The target is a bacterial 3-keto-disaccharide hydrolase domain-containing protein.

Target sequence: MIGDRRSNAVESQVRYDFTQPLEGWETVTGKWGVEDVPGASKGKALVQRATNNDFNVIVAPVGPYTDVDVTVRFKPISGREDASGGIVFRFSDGRYYVIRANALEDNFNLYYYDRGRRQITGARVKAPALGQWHKLHISAEHDHIKGWLNDQPLIDHRDSRFASGRIGLWTKADSITAFDDLVISPIKP

Starting minibinder: VAQYVYYEGGKRYVVSTQLLEDDNGRRYLLRMIIVRVLKDDDDYDDDDRYRTEEYHAEIFYLD

Folding the sequences together gives this model.
């Protein structure tokens, strides 16, 4: 039997440079669209523009994953109350982890969401600059969650609440945030 | 294009200037000044320590 029914996302890397229309992406909340953005690697990026939700989430059309490595670039453009970007991982049934940076705060936090957001842990870091591109990176292997901002290791924590799910992108409140170069790499057993 | 953060009088100031492009391809600078104050102690169960007190944003077209 050929293994042709397995998803390539389970066994291979997936990359989004947002040069194509969003096909198969699930908008959970927010206003997500592809726009021309200065400094995007191919000139276009995925931008979240809703200002009236608590959280804004879009989920990529691949997965699910149990163990996964994810990188994305983000540009916090504006926000009065928040100027954040985050990686959603192990998204399933409206529950997920998120690691996020915020251009208005000197922290880098890991949260889970289950009918509300709760902080798991965090690190103090200089707030990433508005209007510049930064890199978010996570790995999740079993219960071991790691997080980096601009290649600085900031999160190294164990949490076993969620075992598998999809990958997404996240902003809070009135953040206007661009994302580019999303790379999803399964961690093979 | 620059950002800096400073503290004065118990407030956190975020000053940012960005180069952006509108839908017609015109380039502009967005300058923001965001004045942040510490939340009360009983608000520490939130994810952020500061709230925005003042927000100023201006656009300057380059061409």
């Amino acid at each position: 039997m050929i293994g042709d029914r397995r998803s390539n996302a389970v066994e291979s890397q997936v990359r989004y440079d947002f040069t194509q229309p969003l096909e198969g992406w699930e908008t959970v909340t927010g206003k997500w669209g592809v726009e021309d953005v200065p400094g995007a690697s191919k000139g276009k990026a995925l931008v979240q523009r809703a200002t009236n939700n608590d959280f804004n989430v879009i989920v990529a059309p691949v997965g699910p994953y149990t163990d996964v490595d994810v990188t994305v670039r983000f540009k916090p453009i504006s926000g009065r109350e928040d100027a954040s970007g985050g990686i959603v991982f192990r998204f399933s049934d409206g529950r997920y982890y998120v690691i996020r940076a915020n251009a208005l705060e000197d922290n880098f936090n890991l949260y889970y969401y289950d009918r509300g957001r709760r902080q798991i842990t965090g690190a103090r870091v200089k707030a990433p600059a508005l209007g510049q591109w930064h890199k978010l990176h996570i790995s999740a292997e079993h219960d071991h969650i790691k997080g980096w901002l601009n290649d600085q290791p900031l999160i190294d924590h164990r949490d076993s609440r969620f075992a598998s799910g999809r990958i997404g992108l996240w902003t809070k409140a009135d953040s206007i945030t661009a994302f580019d170069d999303l790379v999803i790499s399964p961690i093979k057993p | 294009v620059a950002q800096y953060v400073y503290y004065e009088g118990g407030k956190r100031y975020v000053v940012s200037t960005q180069l952006l492009e509108d839908d017609n391809g015109r380039r502009y600078l967005l300058r923001m000044i965001i004045v942040r104050v510490l939340k009360d102690d009983d608000d520490y169960d939130d994810d952020d320590r500061y709230r925005t007190e003042e927000y100023h944003a201006e656009i300057f077209y380059l061409d």

All structures and outcomes here were computed rather than measured, so every statement about binding is a prediction from a modelled interface.

## Trial 1: Y50H

Y50H made a poorer predicted binder than the starting design, which remained the template. Y50, on the binder's fourth strand, had hydrogen-bonded to target E105 through its backbone. Histidine keeps those backbone atoms, so the contact alone did not explain why the variant could not be reliably placed on the target.

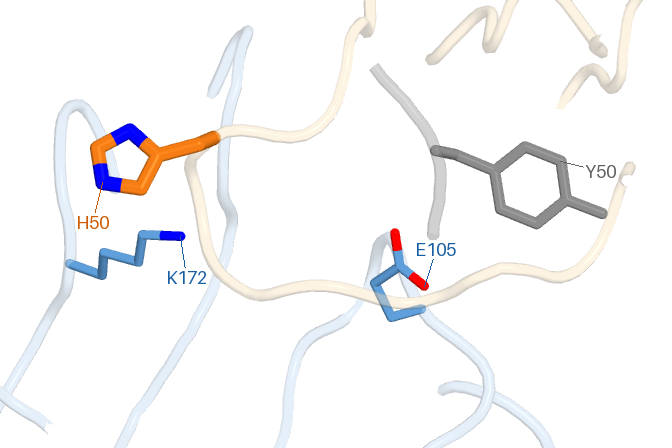
Y50H overlaid on the earlier pose near target E105 and K172, with the old side chain gray, the new one orange and target residues blue. Each close-up shows one of several predicted models, with close polar atoms joined by dashes; only those that persist from model to model count as bonds in the text.

## Trial 2: T52N

T52N ranked worse and was dropped. Threonine, also on the fourth strand, had rested against target R80 and hydrogen-bonded to its backbone. The variant's pose was uncertain, but asparagine lacks the beta branch that suits a strand and may have held its polar group at the wrong distance.

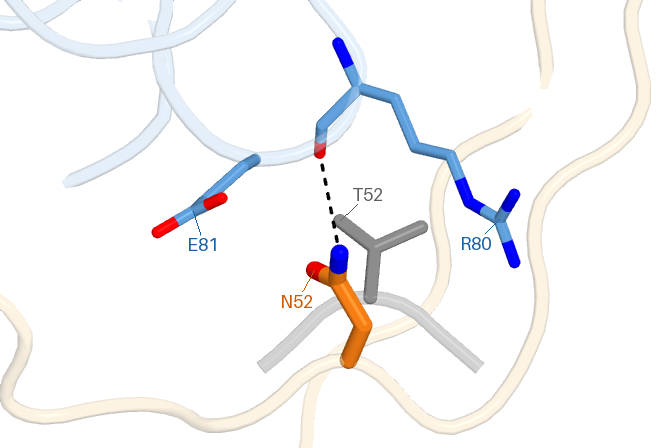
T52N beside target R80 and E81.

## Trial 3: Q3R

Q3R was predicted to be deleterious and was not kept. Q3, on the first strand, had lain against target A129 and L130 and hydrogen-bonded to the L130 backbone. No dependable pose emerged with arginine, which was perhaps too long and charged for this nonpolar patch.

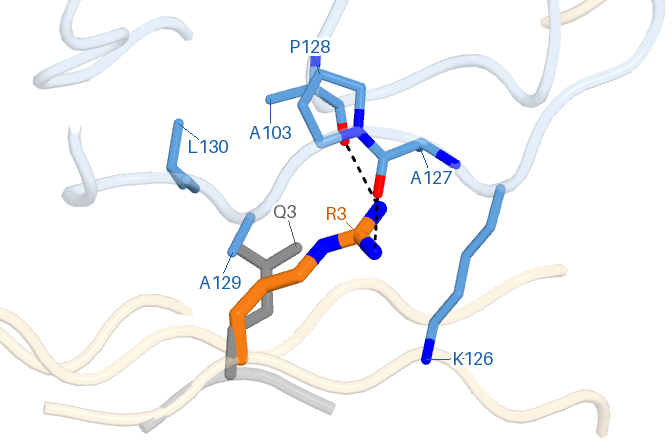
Q3R near target A103 and the stretch from K126 to L130.

## Trial 4: A2G and S16A

With A2G and S16A, the modelled interface improved, and the variant became the template. Binder position 2 made no lasting target contact before or after. Position 16, on the second strand, touched target L130 as either serine or alanine. A methyl group plausibly suited leucine better than a hydroxyl did, although neither replacement was tested alone.

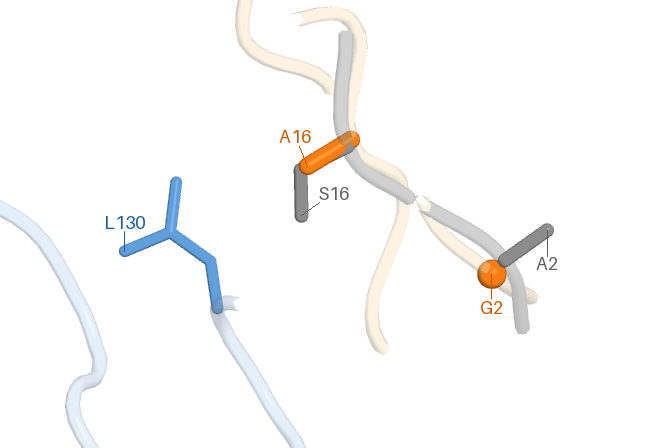
The S16A and A2G variant, with target L130 drawn.

## Trial 5: L19A and R36G

L19A with R36G ranked far worse and was discarded. Binder L19 had only grazed target P38 and K75. R36, on the third strand, had formed a salt bridge with target E105, leaned on L104 and hydrogen-bonded to its backbone. Glycine removes that side chain and can loosen a strand, making R36G the likelier reason no credible pose was found, though the pairing left this unproven.

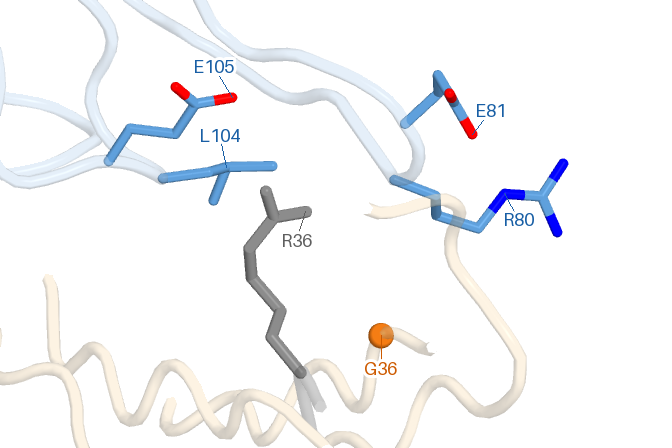
R36G near target R80, E81, L104 and E105.

## Trial 6: L38P

L38P was a poorer predicted binder, so the template kept leucine. Neither residue at this third-strand position made consistent contact with the target, and the contacts offered no explanation.

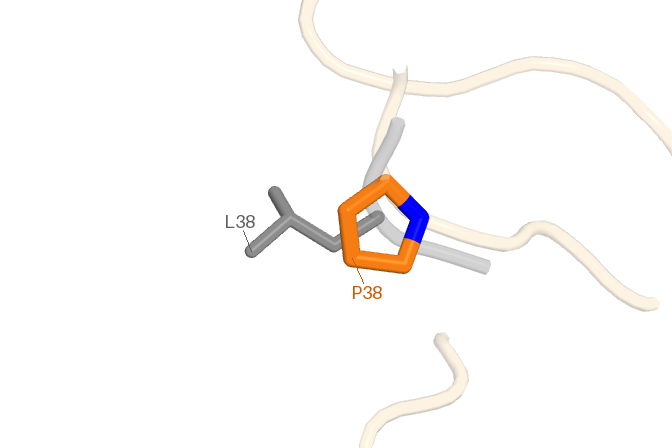
L38P, with no target residue close enough to draw.

## Trial 7: R12F

R12F was predicted to be strongly deleterious and was rejected. R12, on the second strand, had formed a salt bridge with target D106 and a hydrogen bond to the L104 backbone. A phenyl ring supplies neither charge nor a hydrogen-bond donor, which probably explains why the variant could not be placed with confidence.

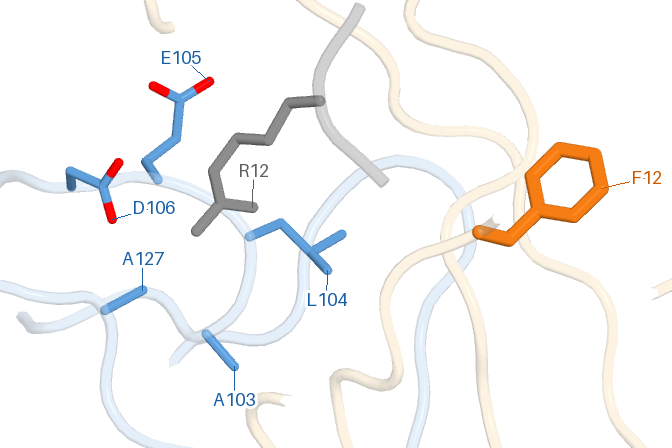
R12F overlaid on the earlier pose near target A103 to D106 and A127.

## Trial 8: M32S

The modelled interface improved with M32S, which entered the template. Methionine, on the third strand, had touched target S78 and L130, whereas serine made no persistent contact. Binder Q18 and L20 let go of target I77, while V14 and I34 settled against target L104 and Q3 hydrogen-bonded to the A103 backbone. The benefit may have come from this redistribution of contacts.

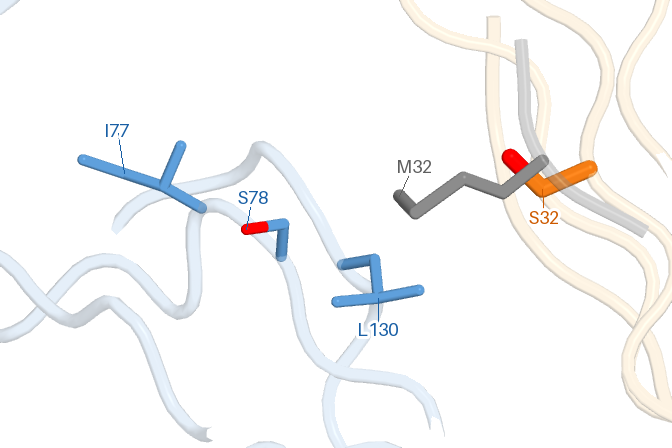
M32S near target I77, S78 and L130.

## Trial 9: Y50H

On the updated template, Y50H ranked far worse and was again dropped. Tyrosine had only brushed target E81 and E105 here, yet histidine left the pose unresolved. Such light contacts did not account for the loss; tyrosine may have helped support the binder's own structure.

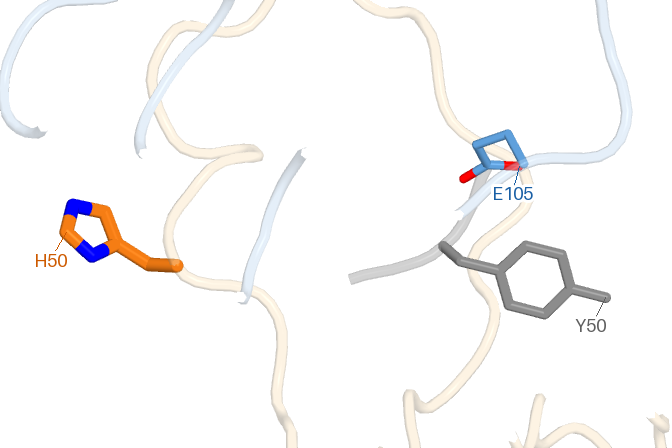
Y50H overlaid on the earlier pose beside target E105.

## Trial 10: T52L

T52L gave a much poorer predicted binder with no trustworthy pose, and the template stayed unchanged. Besides its contacts with target R80, T52 had made a hydrogen bond from its own backbone to target E81. Leucine, like asparagine, is larger and lacks both the hydroxyl and the beta branch, suggesting that threonine's particular shape and polarity mattered.

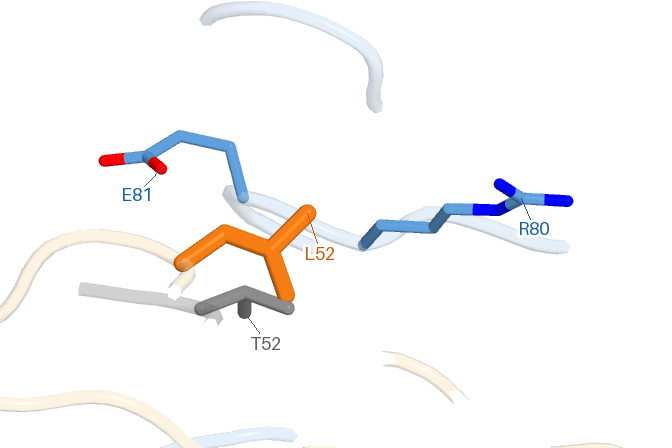
T52L beside target R80 and E81.

## Trial 11: S32Q

S32Q was predicted to be beneficial and was carried forward. Where serine had made no lasting contact, glutamine reached target S78 and hydrogen-bonded to the I77 backbone. Binder Q18 regained its hold on I77, and the L19 backbone bonded to target K75, while the contacts gained in trial 8 disappeared. Glutamine apparently combined methionine's reach with a polar tip suited to exposed backbone.

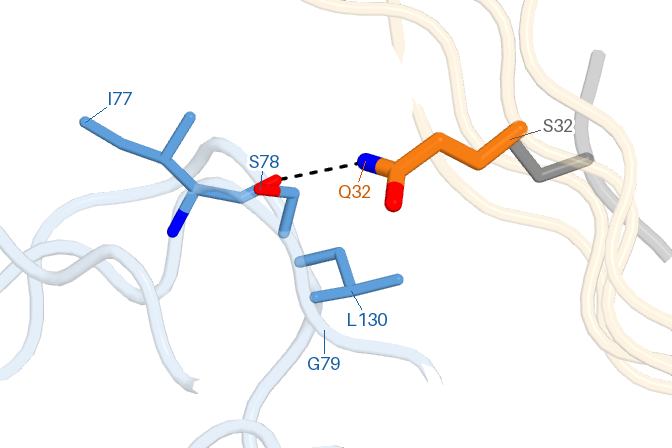
S32Q near target I77, S78, G79 and L130.

## Trial 12: R12T

The modelled interface deteriorated sharply with R12T, so arginine was retained. Short, neutral threonine lost the salt bridge to target D106 and found no substitute. The binder moved, giving up contacts with target I77 and K75 while gaining others at A103, L104 and L130. Together with R12F, this suggested that the position needed a long, positive side chain.

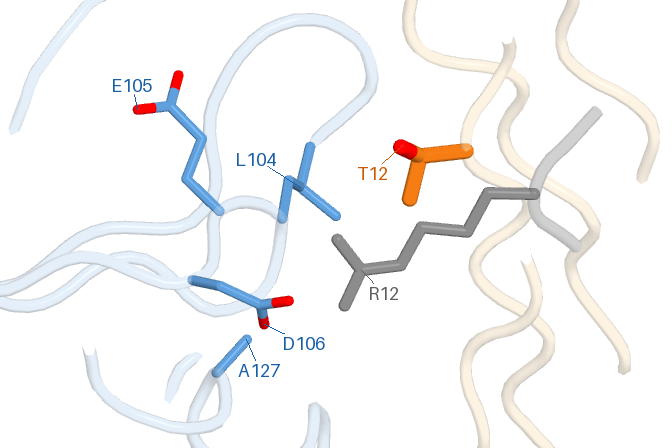
R12T near target L104, E105, D106 and A127.

## Trial 13: L38P

This time L38P ranked better and joined the template. Position 38 still stayed clear of the target, but binder R49 gained contact with target R124. Proline may have altered the adjoining acidic loop, although the contacts did not show why the outcome differed from trial 6.

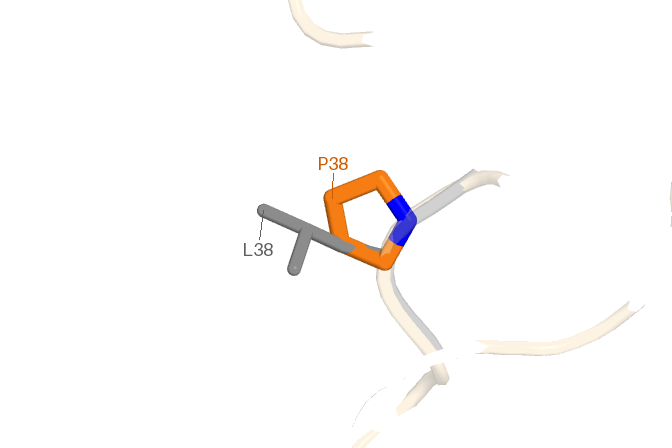
L38P, with no target residue within drawing range.

## Trial 14: D46K and D48N

D46K with D48N was predicted to be deleterious and was set aside. In the binder's acidic loop, D46 had formed salt bridges with target R100 and R117, hydrogen-bonded to Y111 and touched Q119; lysine kept none of this. D48N removed a negative charge near target D82 and E105, but traded a salt bridge with R100 for a hydrogen bond. Binder D47 also lost bonds to target N109 and Q119. Less negative charge facing the arginines was a plausible cause, though the replacements were not separated.

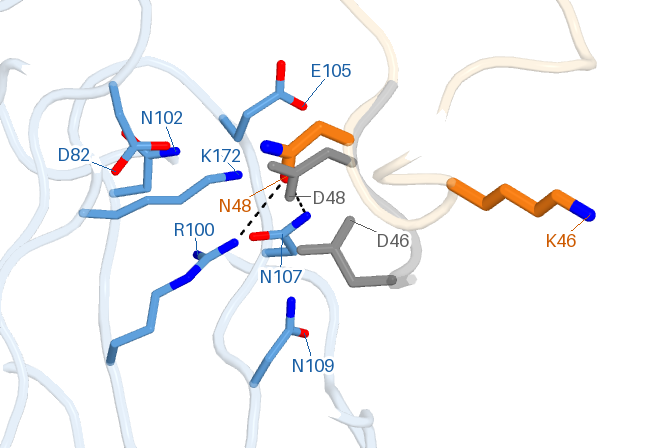
The D48N and D46K variant, with target D82, R100, N102, E105, N107, N109 and K172.

## Trial 15: V14F and E54W

Combining V14F and E54W made a much poorer predicted binder, which was not kept. On the second strand, valine had just skimmed target L130, whereas phenylalanine pressed against both L104 and L130. On the fourth, E54's slight contact with target R80 vanished with tryptophan. The binder repositioned, separating its A16 from target L130 and its Q18 from I77 and G131. Added bulk may have displaced it, but neither replacement could be singled out.

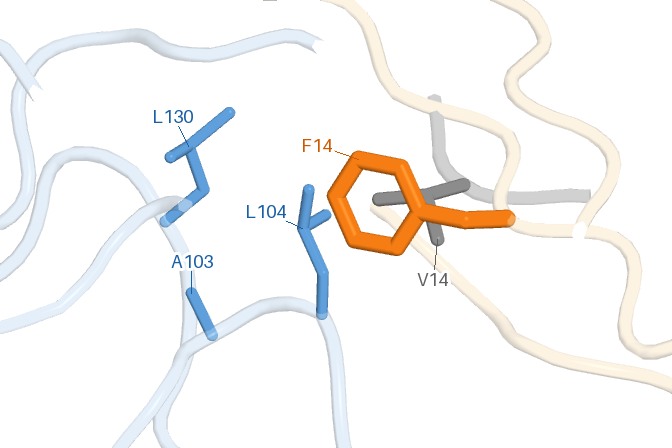
V14F near target A103, L104 and L130.

## Trial 16: V14M and E21H

V14M with E21H ranked worse, leaving the template as it was. Methionine reached target L104. Histidine removed E21's unfavorable proximity to target D36, but also its contact with target P38. The binder shifted again, and its A16 and Q18 lost the same contacts as in trial 15. That repetition hinted that larger residues at position 14 disturbed the fit, although both came with a second replacement.

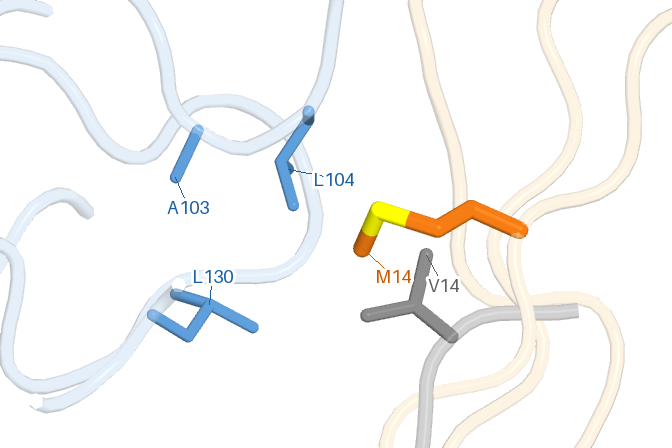
V14M near target A103, L104 and L130.

## Trial 17: D47F

With D47F the modelled interface deteriorated, and aspartate stayed. This loop residue had hydrogen-bonded to target N107, N109 and Q119, whereas phenylalanine merely lay against Q119. Binder D46 gained a salt bridge with target K172, but that apparently did not compensate for the lost polar network.

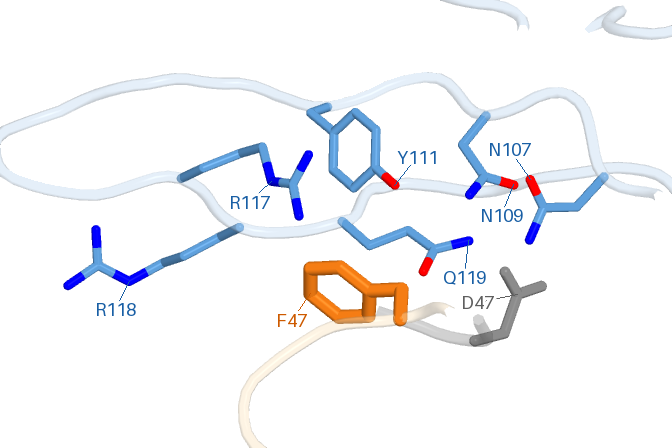
D47F among target N107, N109, Y111, R117, R118 and Q119.

## Trial 18: Q32E

Q32E ranked far worse and was rejected. Glutamate lost the contacts with target I77 and S78 and only grazed L130. The binder slid toward target A103 and L104, with its Q18 and L20 no longer resting on I77. Glutamate has glutamine's shape but cannot normally donate a hydrogen bond. Since serine had ranked well without that bond, the added negative charge probably contributed too.

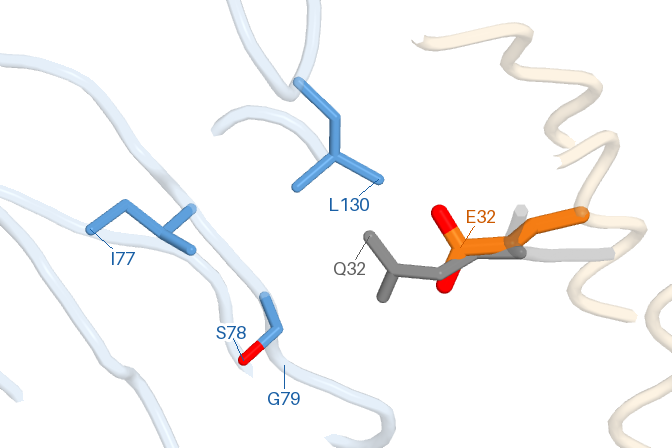
Q32E near target I77, S78, G79 and L130.

## The resulting design

The best design came from trial 13 and carried A2G, S16A, M32Q and L38P. It ranked far better than the start, with a confidently modelled interface.

Final sequence: VGQYVYYEGGKRYVVATQLLEDDNGRRYLLRQIIVRVPKDDDDYDDDDRYRTEEYHAEIFYLD

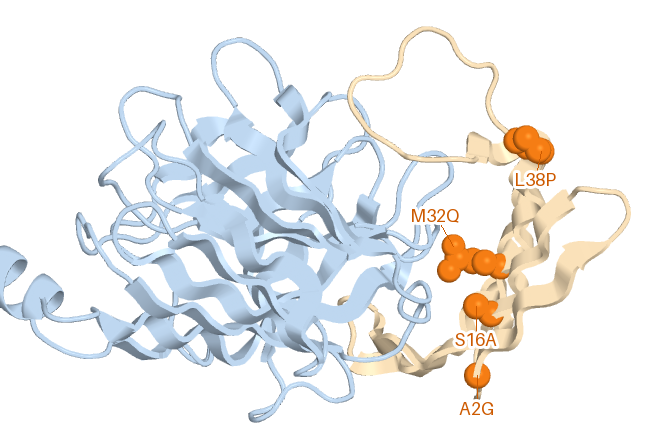
The final complex, with the target pale blue, the binder pale orange and side chains differing from the start as orange spheres.

## What this target wants

Around target I77, S78 and L130, the predictions favored neutral side chains: glutamine at binder positions 3 and 32 to bond with the target's backbone, supported by Q18 and L20. Small nonpolar residues appeared to suit positions 14 and 16, on the evidence of paired replacements.

Elsewhere they favored complementary charge. Binder R12 and R36 met target D106 and E105, while D45, D46 and D48 faced the basic patch of target R100 and R117, and D47 bonded to neighboring amides. Along the fourth strand, they favored keeping Y50 by target E105 and threonine at position 52 by R80.

The predictions argued against removing those charges, putting an acid at position 32, or trading hydrogen bonds for hydrophobic bulk. Proline at binder position 38 helped on only one of the templates tried, so it should be reassessed in any new background.